# Shaping a nanobody against a Bacteroidota peptidase

The target is a peptidase from Bacteroidota, or possibly one domain of it: MKKLNLHSEKILHYASQHKYNTGIAFLIDMSIESGRNRFFVVDLKKDSIIAEGLVTHGRCNQSWLTGRKYGNTVGCGCTSLGKYKIGNSYQGRFGLAYKLHGLDSTNSNAYKRFVVLHSHECVSDNETYPLPLCQSDGCPTVAPGFLKKLNVVLDSVRSPVLLSIYE

The starting nanobody, numbered sequentially rather than by an antibody scheme: QVQLQESGGGLVQAGGSLRLSCAASGNSDARREMGWYRQAPGKEREFVAAINRDGDTKYADSVKGRFTISRDNAKNTVYLQMNSLKPEDTAVYYCASLTRAYWGQGTQVTVSS

The predicted pose of the binder on its target:
């Protein structure tokens, strides 16, 4: 949780300077095992966690990835670390989805790579540790029920919300 | 929904061999990534081996070279061949669907010295 506080402070500072939402942020800690909650919805004003859940990481074009690997190259299938603007919603292959716009050099290709926040039924509502979670091709993928919670949060605000993926 | 049924556990002398089976029924998607975990008394459940739909395998360091995971897709069954068994391999062995995070009921393996 100390790492969460640090990244919350960083994302709040960035949001303040660039006219993003300063009340709410999404934070993903990729150093946490995939079967444990590692997607955090943070109230930046109260410095508290509103919601938490499971989220995938990218398999980096392997059948399954052991450990962690990150990348920004088109077609790499990896998670890209960094800050994102959560963009417009749309209805995709797996239902509701949000386009993600990379704001750092480490994730600059996210939009071109079609990196989106979406759901898939392979992602559990509850922690599965010690079993790992399913892996994606780079998209942060959450449980359908958790995405509904995220949708409510995103619809309740008028300025763009930031997502930070860190390790 | 998926059901996992382990079999083949038992008592075996150190240095011996045992073959565990896990019959999977139900959703074929749940059989994409399968594995074995084990839990010794007083310890956390730990990873042993995994196999994906393409036949790629992974092993815990403690079992590499002694255990072999395999699958028979026609029978919807995953196997764990355990050779050169040691007393520290004594545990309840669980089959798991890594795709859907389901557990089997477990089968006891006891290795006597």
């Amino acid at each position: 949780m100390k790492k969460l506080n640090l990244h919350s402070e960083k994302i709040l500072h960035y949001a303040s300077q660039h006219k993003y939402n300063t009340g709410i942020a999404f934070l993903i800690d990729m150093s946490i095992e995939s079967g444990r909650n590692r997607f955090f919805v943070v109230d930046l004003k109260k410095d508290s966690i509103i919601a938490e859940g499971l989220v995938t990481h990218g398999r980096c074009n392997q059948s399954w990835l052991t450990g962690r690997k990150y990348g920004n190259t088109v077609g790499c299938g990896c998670t890209s670390l960094g800050k994102y603007k959560i963009g417009n919603s749309y209805q995709g292959r797996f239902g509701l989805a949000y386009k993600l716009h990379g704001l750092d050099s480490t994730n600059s290709n996210a939009y071109k790579r079609f990196v989106v926040l979406h759901s898939h039924e392979c992602v559990s509502d509850n922690e599965t540790y010690p079993l790992p979670l399913c892996q994606s091709d780079g998209c942060p993928t959450v449980a359908p029920g958790f995405l509904k919670k995220l949708n409510v949060v995103l619809d309740s605000v008028r300025s763009p919300v930031l997502l930070s993926i860190y390790e | 929904q998926v059901q996992l049924q382990e079999s083949g556990g038992g008592l075996v002398q150190a240095g011996g061999s045992l073959r565990l089976s896990c019959a999977a029924s139900g959703n074929s998607d749940a059989r994409r990534e399968m594995g074995w975990y084990r839990q010794a008394p007083g310890k956390e459940r730990e990873f042993v081996a995994a196999i994906n739909r393409d036949g790629d395998t992974k092993y815990a360091d403690s079992v590499k070279g002694r255990f072999t995971i395999s699958r028979d897709n026609a029978k919807n069954t995953v196997y764990l061949q355990m050779n050169s068994l040691k007393p520290e391999d004594t545990a309840v062995y669980y089959c798991a669907s890594l795709t859907r995070a389901y557990w089997g009921q477990g089968t006891q393996v006891t290795v006597s010295s």

Every structure and binding effect described here is computed, and nothing has been measured.

## The CDR3 and CDR2 contacts

What happens with L98A, which shortens a leucine in the binder's CDR3 loop that rests against the target's Leu131 and Pro132? Predicted affinity decreases sharply, so the starting design remains the parent sequence. The variant cannot be placed on the target with confidence. Alanine is probably too short to cover this nonpolar patch.

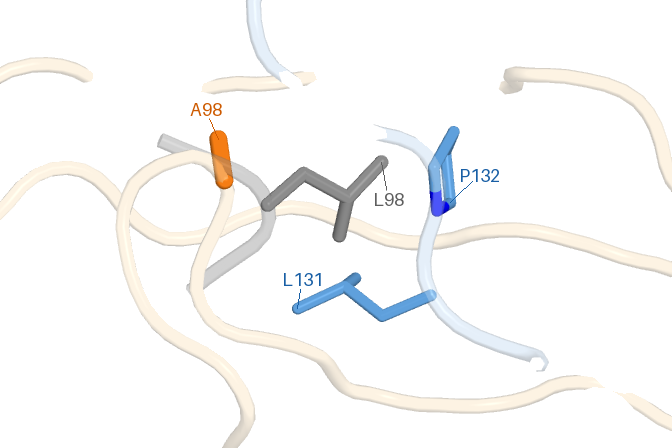
L98A beside target Leu131 and Pro132, with the old side chain in gray, the new one in orange and target residues in blue. Dashes in these pictures mark polar contacts in a single prediction; the description keeps to bonds found in a majority of the models.

The binder's Asn52, in CDR2, lies against the target's Trp64, so how does the more hydrophobic N52I fare? It is expected to be a weaker binder and is set aside. No reliable binding geometry emerges. Although tryptophan often welcomes greasy neighbors, this spot may prefer asparagine's shape or polarity.

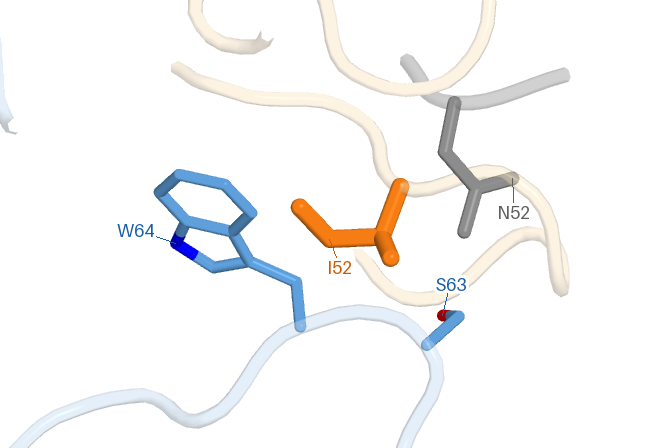
N52I with the target's Ser63 and Trp64.

What about S97N, at a CDR3 serine that only grazes the target's Leu131? Predicted affinity falls steeply, and the binder's position becomes uncertain. Such a faint contact does not explain the loss, though the small serine may help CDR3 hold its shape.

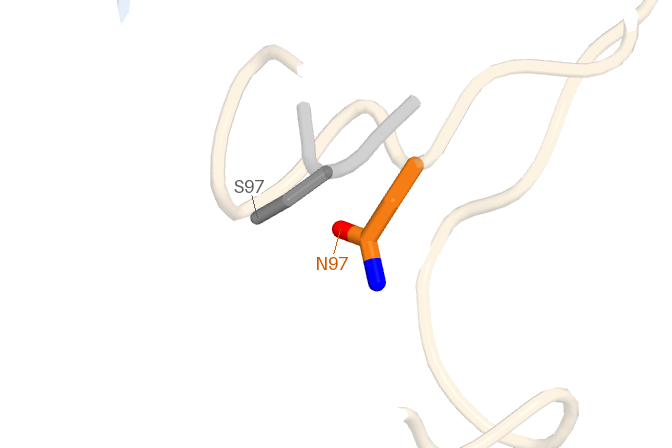
A close view of S97N in the binder.

The next step, I51F+D54N+T57S, stays within CDR2. Ile51 brushes the target's Trp64, Asp54 brushes its Ser63, and Thr57 has no lasting contact. Do these peripheral residues matter? The variant is expected to be a much weaker binder, and the parent sequence stays. With no dependable model of the complex and three simultaneous mutations, the loss cannot be assigned to any one of them.

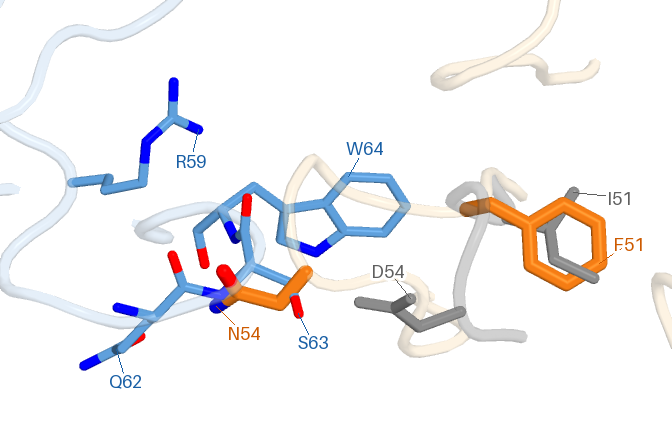
D54N and I51F laid onto the parent's pose, near target Arg59, Gln62, Ser63 and Trp64.

## Position 58 and the CDR3 loop

K58M+T99Y+R100L changes both loops. In CDR2, Lys58 leans on the target's Trp64 and hydrogen bonds to its Thr66. In CDR3, Thr99 just reaches the target's Cys122, while Arg100 forms a salt bridge with its Glu121. What comes of trading these polar residues for more hydrophobic ones?

Predicted affinity increases greatly, and this variant becomes the parent sequence. Met58 touches the target's Trp64 and Thr66, Tyr99 lies against its Cys122 and Cys134, and Leu100 also meets Cys122. Covering the cysteines plausibly outweighs the lost salt bridge, although this step alone cannot divide the credit.

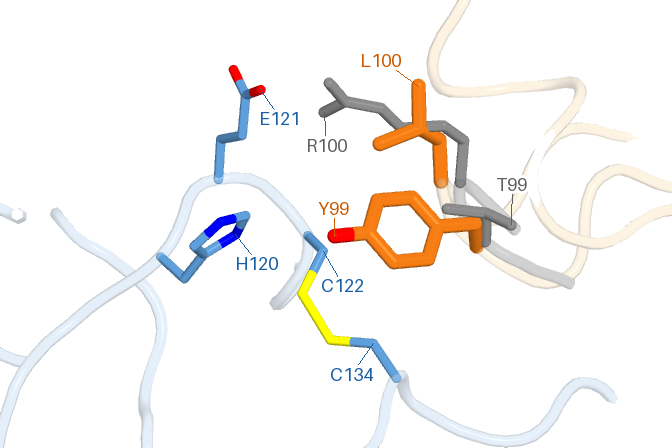
T99Y and R100L with target His120, Glu121, Cys122 and Cys134.

Does Y102H make a difference, given that Tyr102 in CDR3 only skims the target's Leu131? It brings a large decrease in predicted affinity and is dropped. Histidine keeps the same faint contact. Elsewhere, the binder's Asn52 gains a hydrogen bond to target Ser63, and its Glu33 loses one to target Trp64. These shifts do not clearly explain so large an effect.

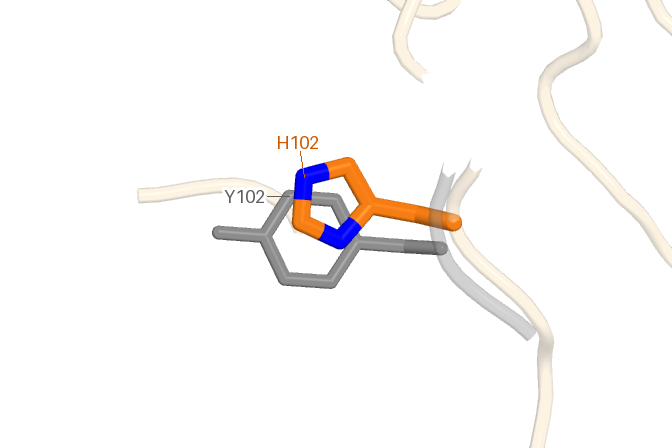
A close view of Y102H in the binder.

## Around the target's Trp64

Ala50 in CDR2 sits directly against the target's Trp64, so what does an aromatic ring do there in A50Y? The result is expected to be a far weaker binder, and it has no trustworthy placement. There may simply be no room for tyrosine where a methyl group fits.

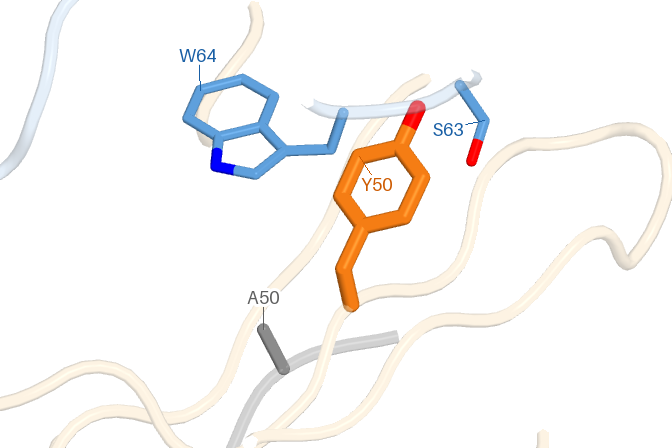
A50Y next to the target's Ser63 and Trp64.

What if M58K restores the original CDR2 lysine, replacing a methionine that touches the target's Trp64 and Thr66? Predicted affinity increases, making this the new parent sequence, with Tyr99 and Leu100 retained. Lys58 rests on Trp64 without recovering its hydrogen bond to Thr66. The binder's Ala96 gains contact with target Leu131, while its Glu33 loses the hydrogen bond to Trp64, which suggests that bond is dispensable.

Lysine may suit this position because its carbon chain can cover the ring while its charge stays in water. The earlier gain therefore appears to come from the CDR3 pair.

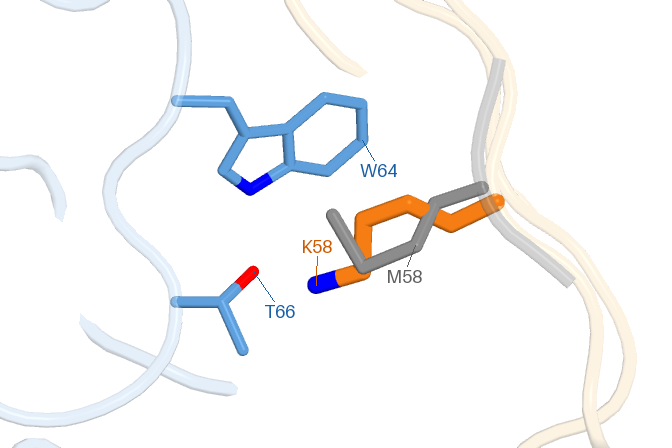
M58K with target Trp64 and Thr66.

How does I51W fare, enlarging a CDR2 residue at the very edge of contact with the target's Trp64? Predicted affinity drops heavily, so isoleucine stays. The new tryptophan finds no steady partner on the target, although the binder's Asp54 now settles against target Ser63. The added bulk may disturb the nanobody's own packing beneath CDR2.

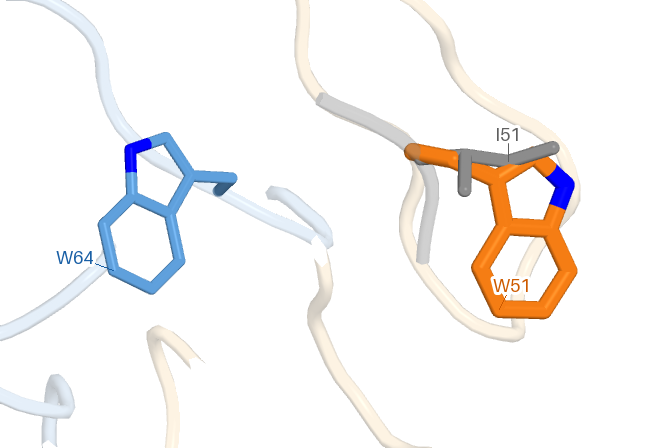
I51W and the target's Trp64.

Is the charge removed by D56A important, at a CDR2 position that lightly touches the target's Ser63 and Trp64? Predicted affinity is essentially unchanged, and the parent sequence is kept. Alanine makes the same slight contacts, and the binder's Asn52 picks up a hydrogen bond to Ser63. The aspartate seems to contribute little on balance.

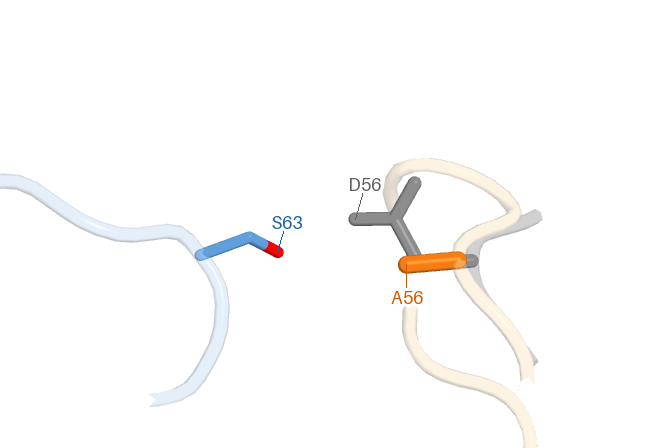
D56A near the target's Ser63.

## The cysteine patch and the Trp64 site

What does Y99T do, returning to threonine where the CDR3 tyrosine covers the target's Cys122 and Cys134? A much weaker binder is expected, and Tyr99 stays. The modelled complex no longer settles into a clear arrangement. This step isolates position 99: Leu100 cannot sustain the gain without the tyrosine, probably because threonine is too small to span both cysteines.

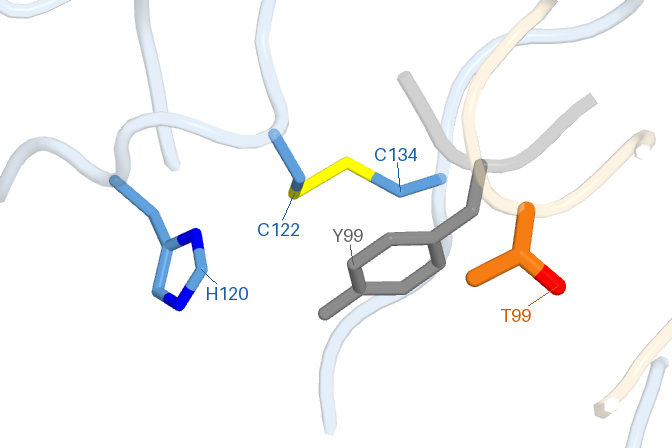
Y99T with target His120, Cys122 and Cys134.

Back in CDR2, how does A50T, a modest enlargement of the alanine against the target's Trp64, turn out? Predicted affinity decreases sharply, and the contacts cannot be read reliably. Since both threonine and tyrosine fare badly here, a tight space is the likely explanation.

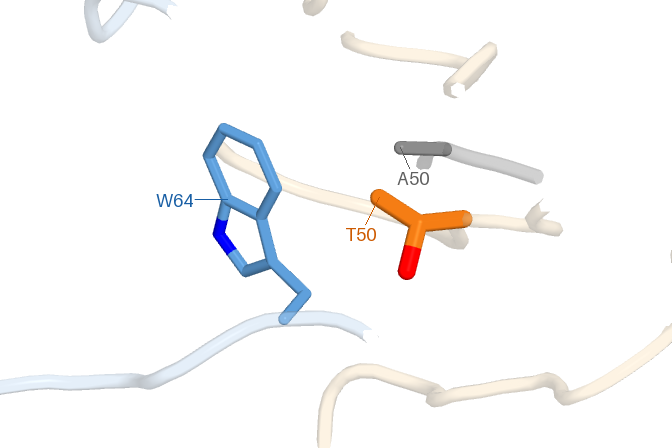
A50T beside the target's Trp64.

A50V+L98V+Y99F makes conservative swaps at three contacts. The binder's Ala50 meets target Trp64, its Leu98 meets Leu131 and Pro132, and its Tyr99 meets the two cysteines. Are similar side chains interchangeable here? Together they give a far lower predicted affinity, and none is kept. The binding mode is uncertain. Crowding at position 50 and lost reach at 98 would fit earlier steps, but no mutation is isolated, so phenylalanine at 99 remains an open question.

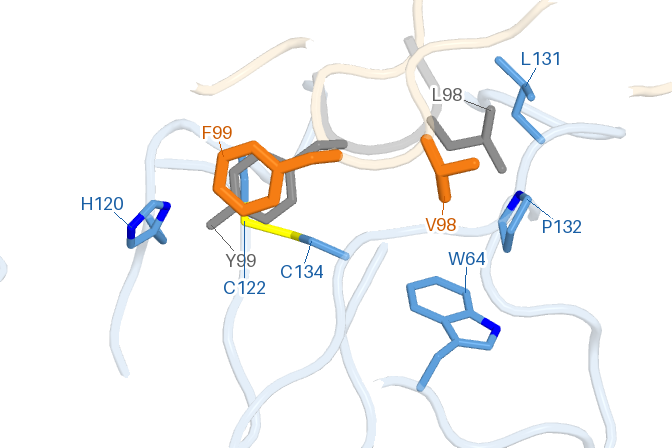
L98V and Y99F with target residues including Cys122, Leu131, Pro132 and Cys134.

## Beside the target's Ser63 and Thr128

What follows from N52R, which puts a long, charged side chain where the CDR2 asparagine touches the target's Trp64? This variant is expected to bind much more weakly and is not carried forward. Yet arginine contacts both Ser63 and Trp64, and hydrogen bonds to the Ser63 backbone, so the contacts alone do not explain the result. Taken with N52I, it suggests that the site prefers a compact, neutral, polar residue.

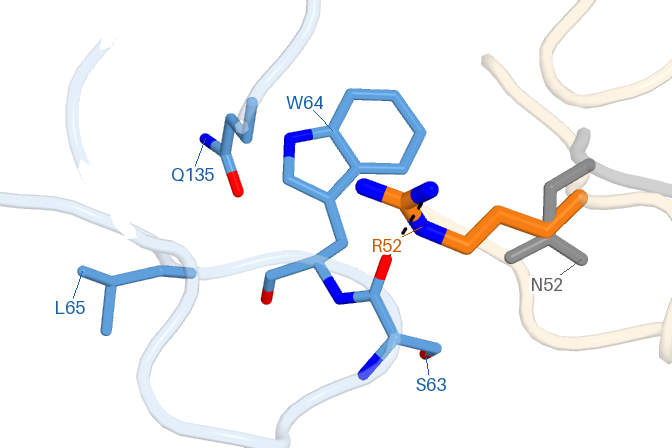
N52R with target Ser63, Trp64, Leu65 and Gln135.

And A101D, which adds a negative charge where a CDR3 alanine sits against the target's Thr128? The decrease in predicted affinity is large, and alanine is retained. No convincing bound arrangement is found. A carboxylate may be costly to bury in this snug position.

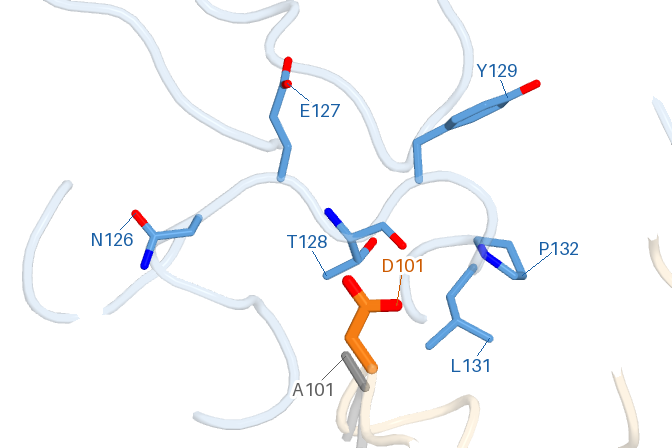
A101D laid onto the parent's pose, with target residues including Glu127, Thr128 and Leu131.

## The whole interface

The best design overall comes from the M58K step and differs from the start only by T99Y+R100L: QVQLQESGGGLVQAGGSLRLSCAASGNSDARREMGWYRQAPGKEREFVAAINRDGDTKYADSVKGRFTISRDNAKNTVYLQMNSLKPEDTAVYYCASLYLAYWGQGTQVTVSS

It is expected to be a much stronger binder than the starting nanobody, and its interface is modelled with confidence.

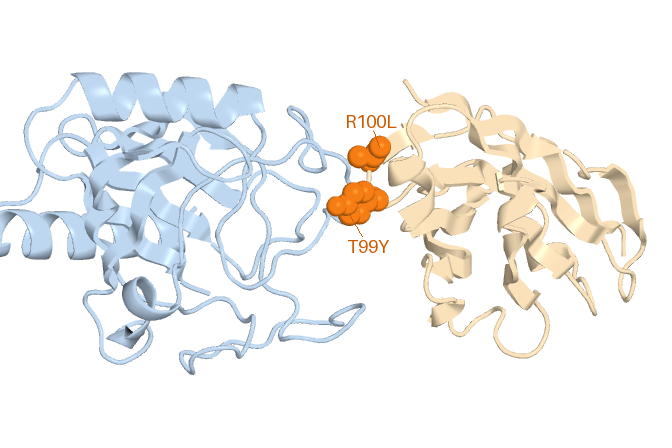
The final complex, with the target in pale blue, the binder in pale orange and the T99Y and R100L side chains as orange spheres.

The predictions favor a close, largely nonpolar fit to three patches on the target's loops. Over the target's Cys122 and Cys134, they favor a broad ring at binder position 99, with tyrosine far ahead of threonine. The binder's Leu100 accompanies it, though its own contribution is not isolated.

Along the target's Thr128 to Pro132, they favor a full-length leucine at binder position 98 and a small, uncharged alanine at 101. The binder's Ala96 and its framework residues Tyr37 and Trp103 complete this surface, but are untested. Around the target's Trp64, the preferred binder residues are a tiny Ala50, a compact polar Asn52, and lysine rather than methionine at 58.

The predictions argue against adding bulk at binder positions 50 and 51, shortening 98 or 99, and placing arginine at 52 or aspartate at 101. They also favor keeping the binder's Ser97 and Tyr102, which hardly touch the target yet are costly to replace with the residues tried.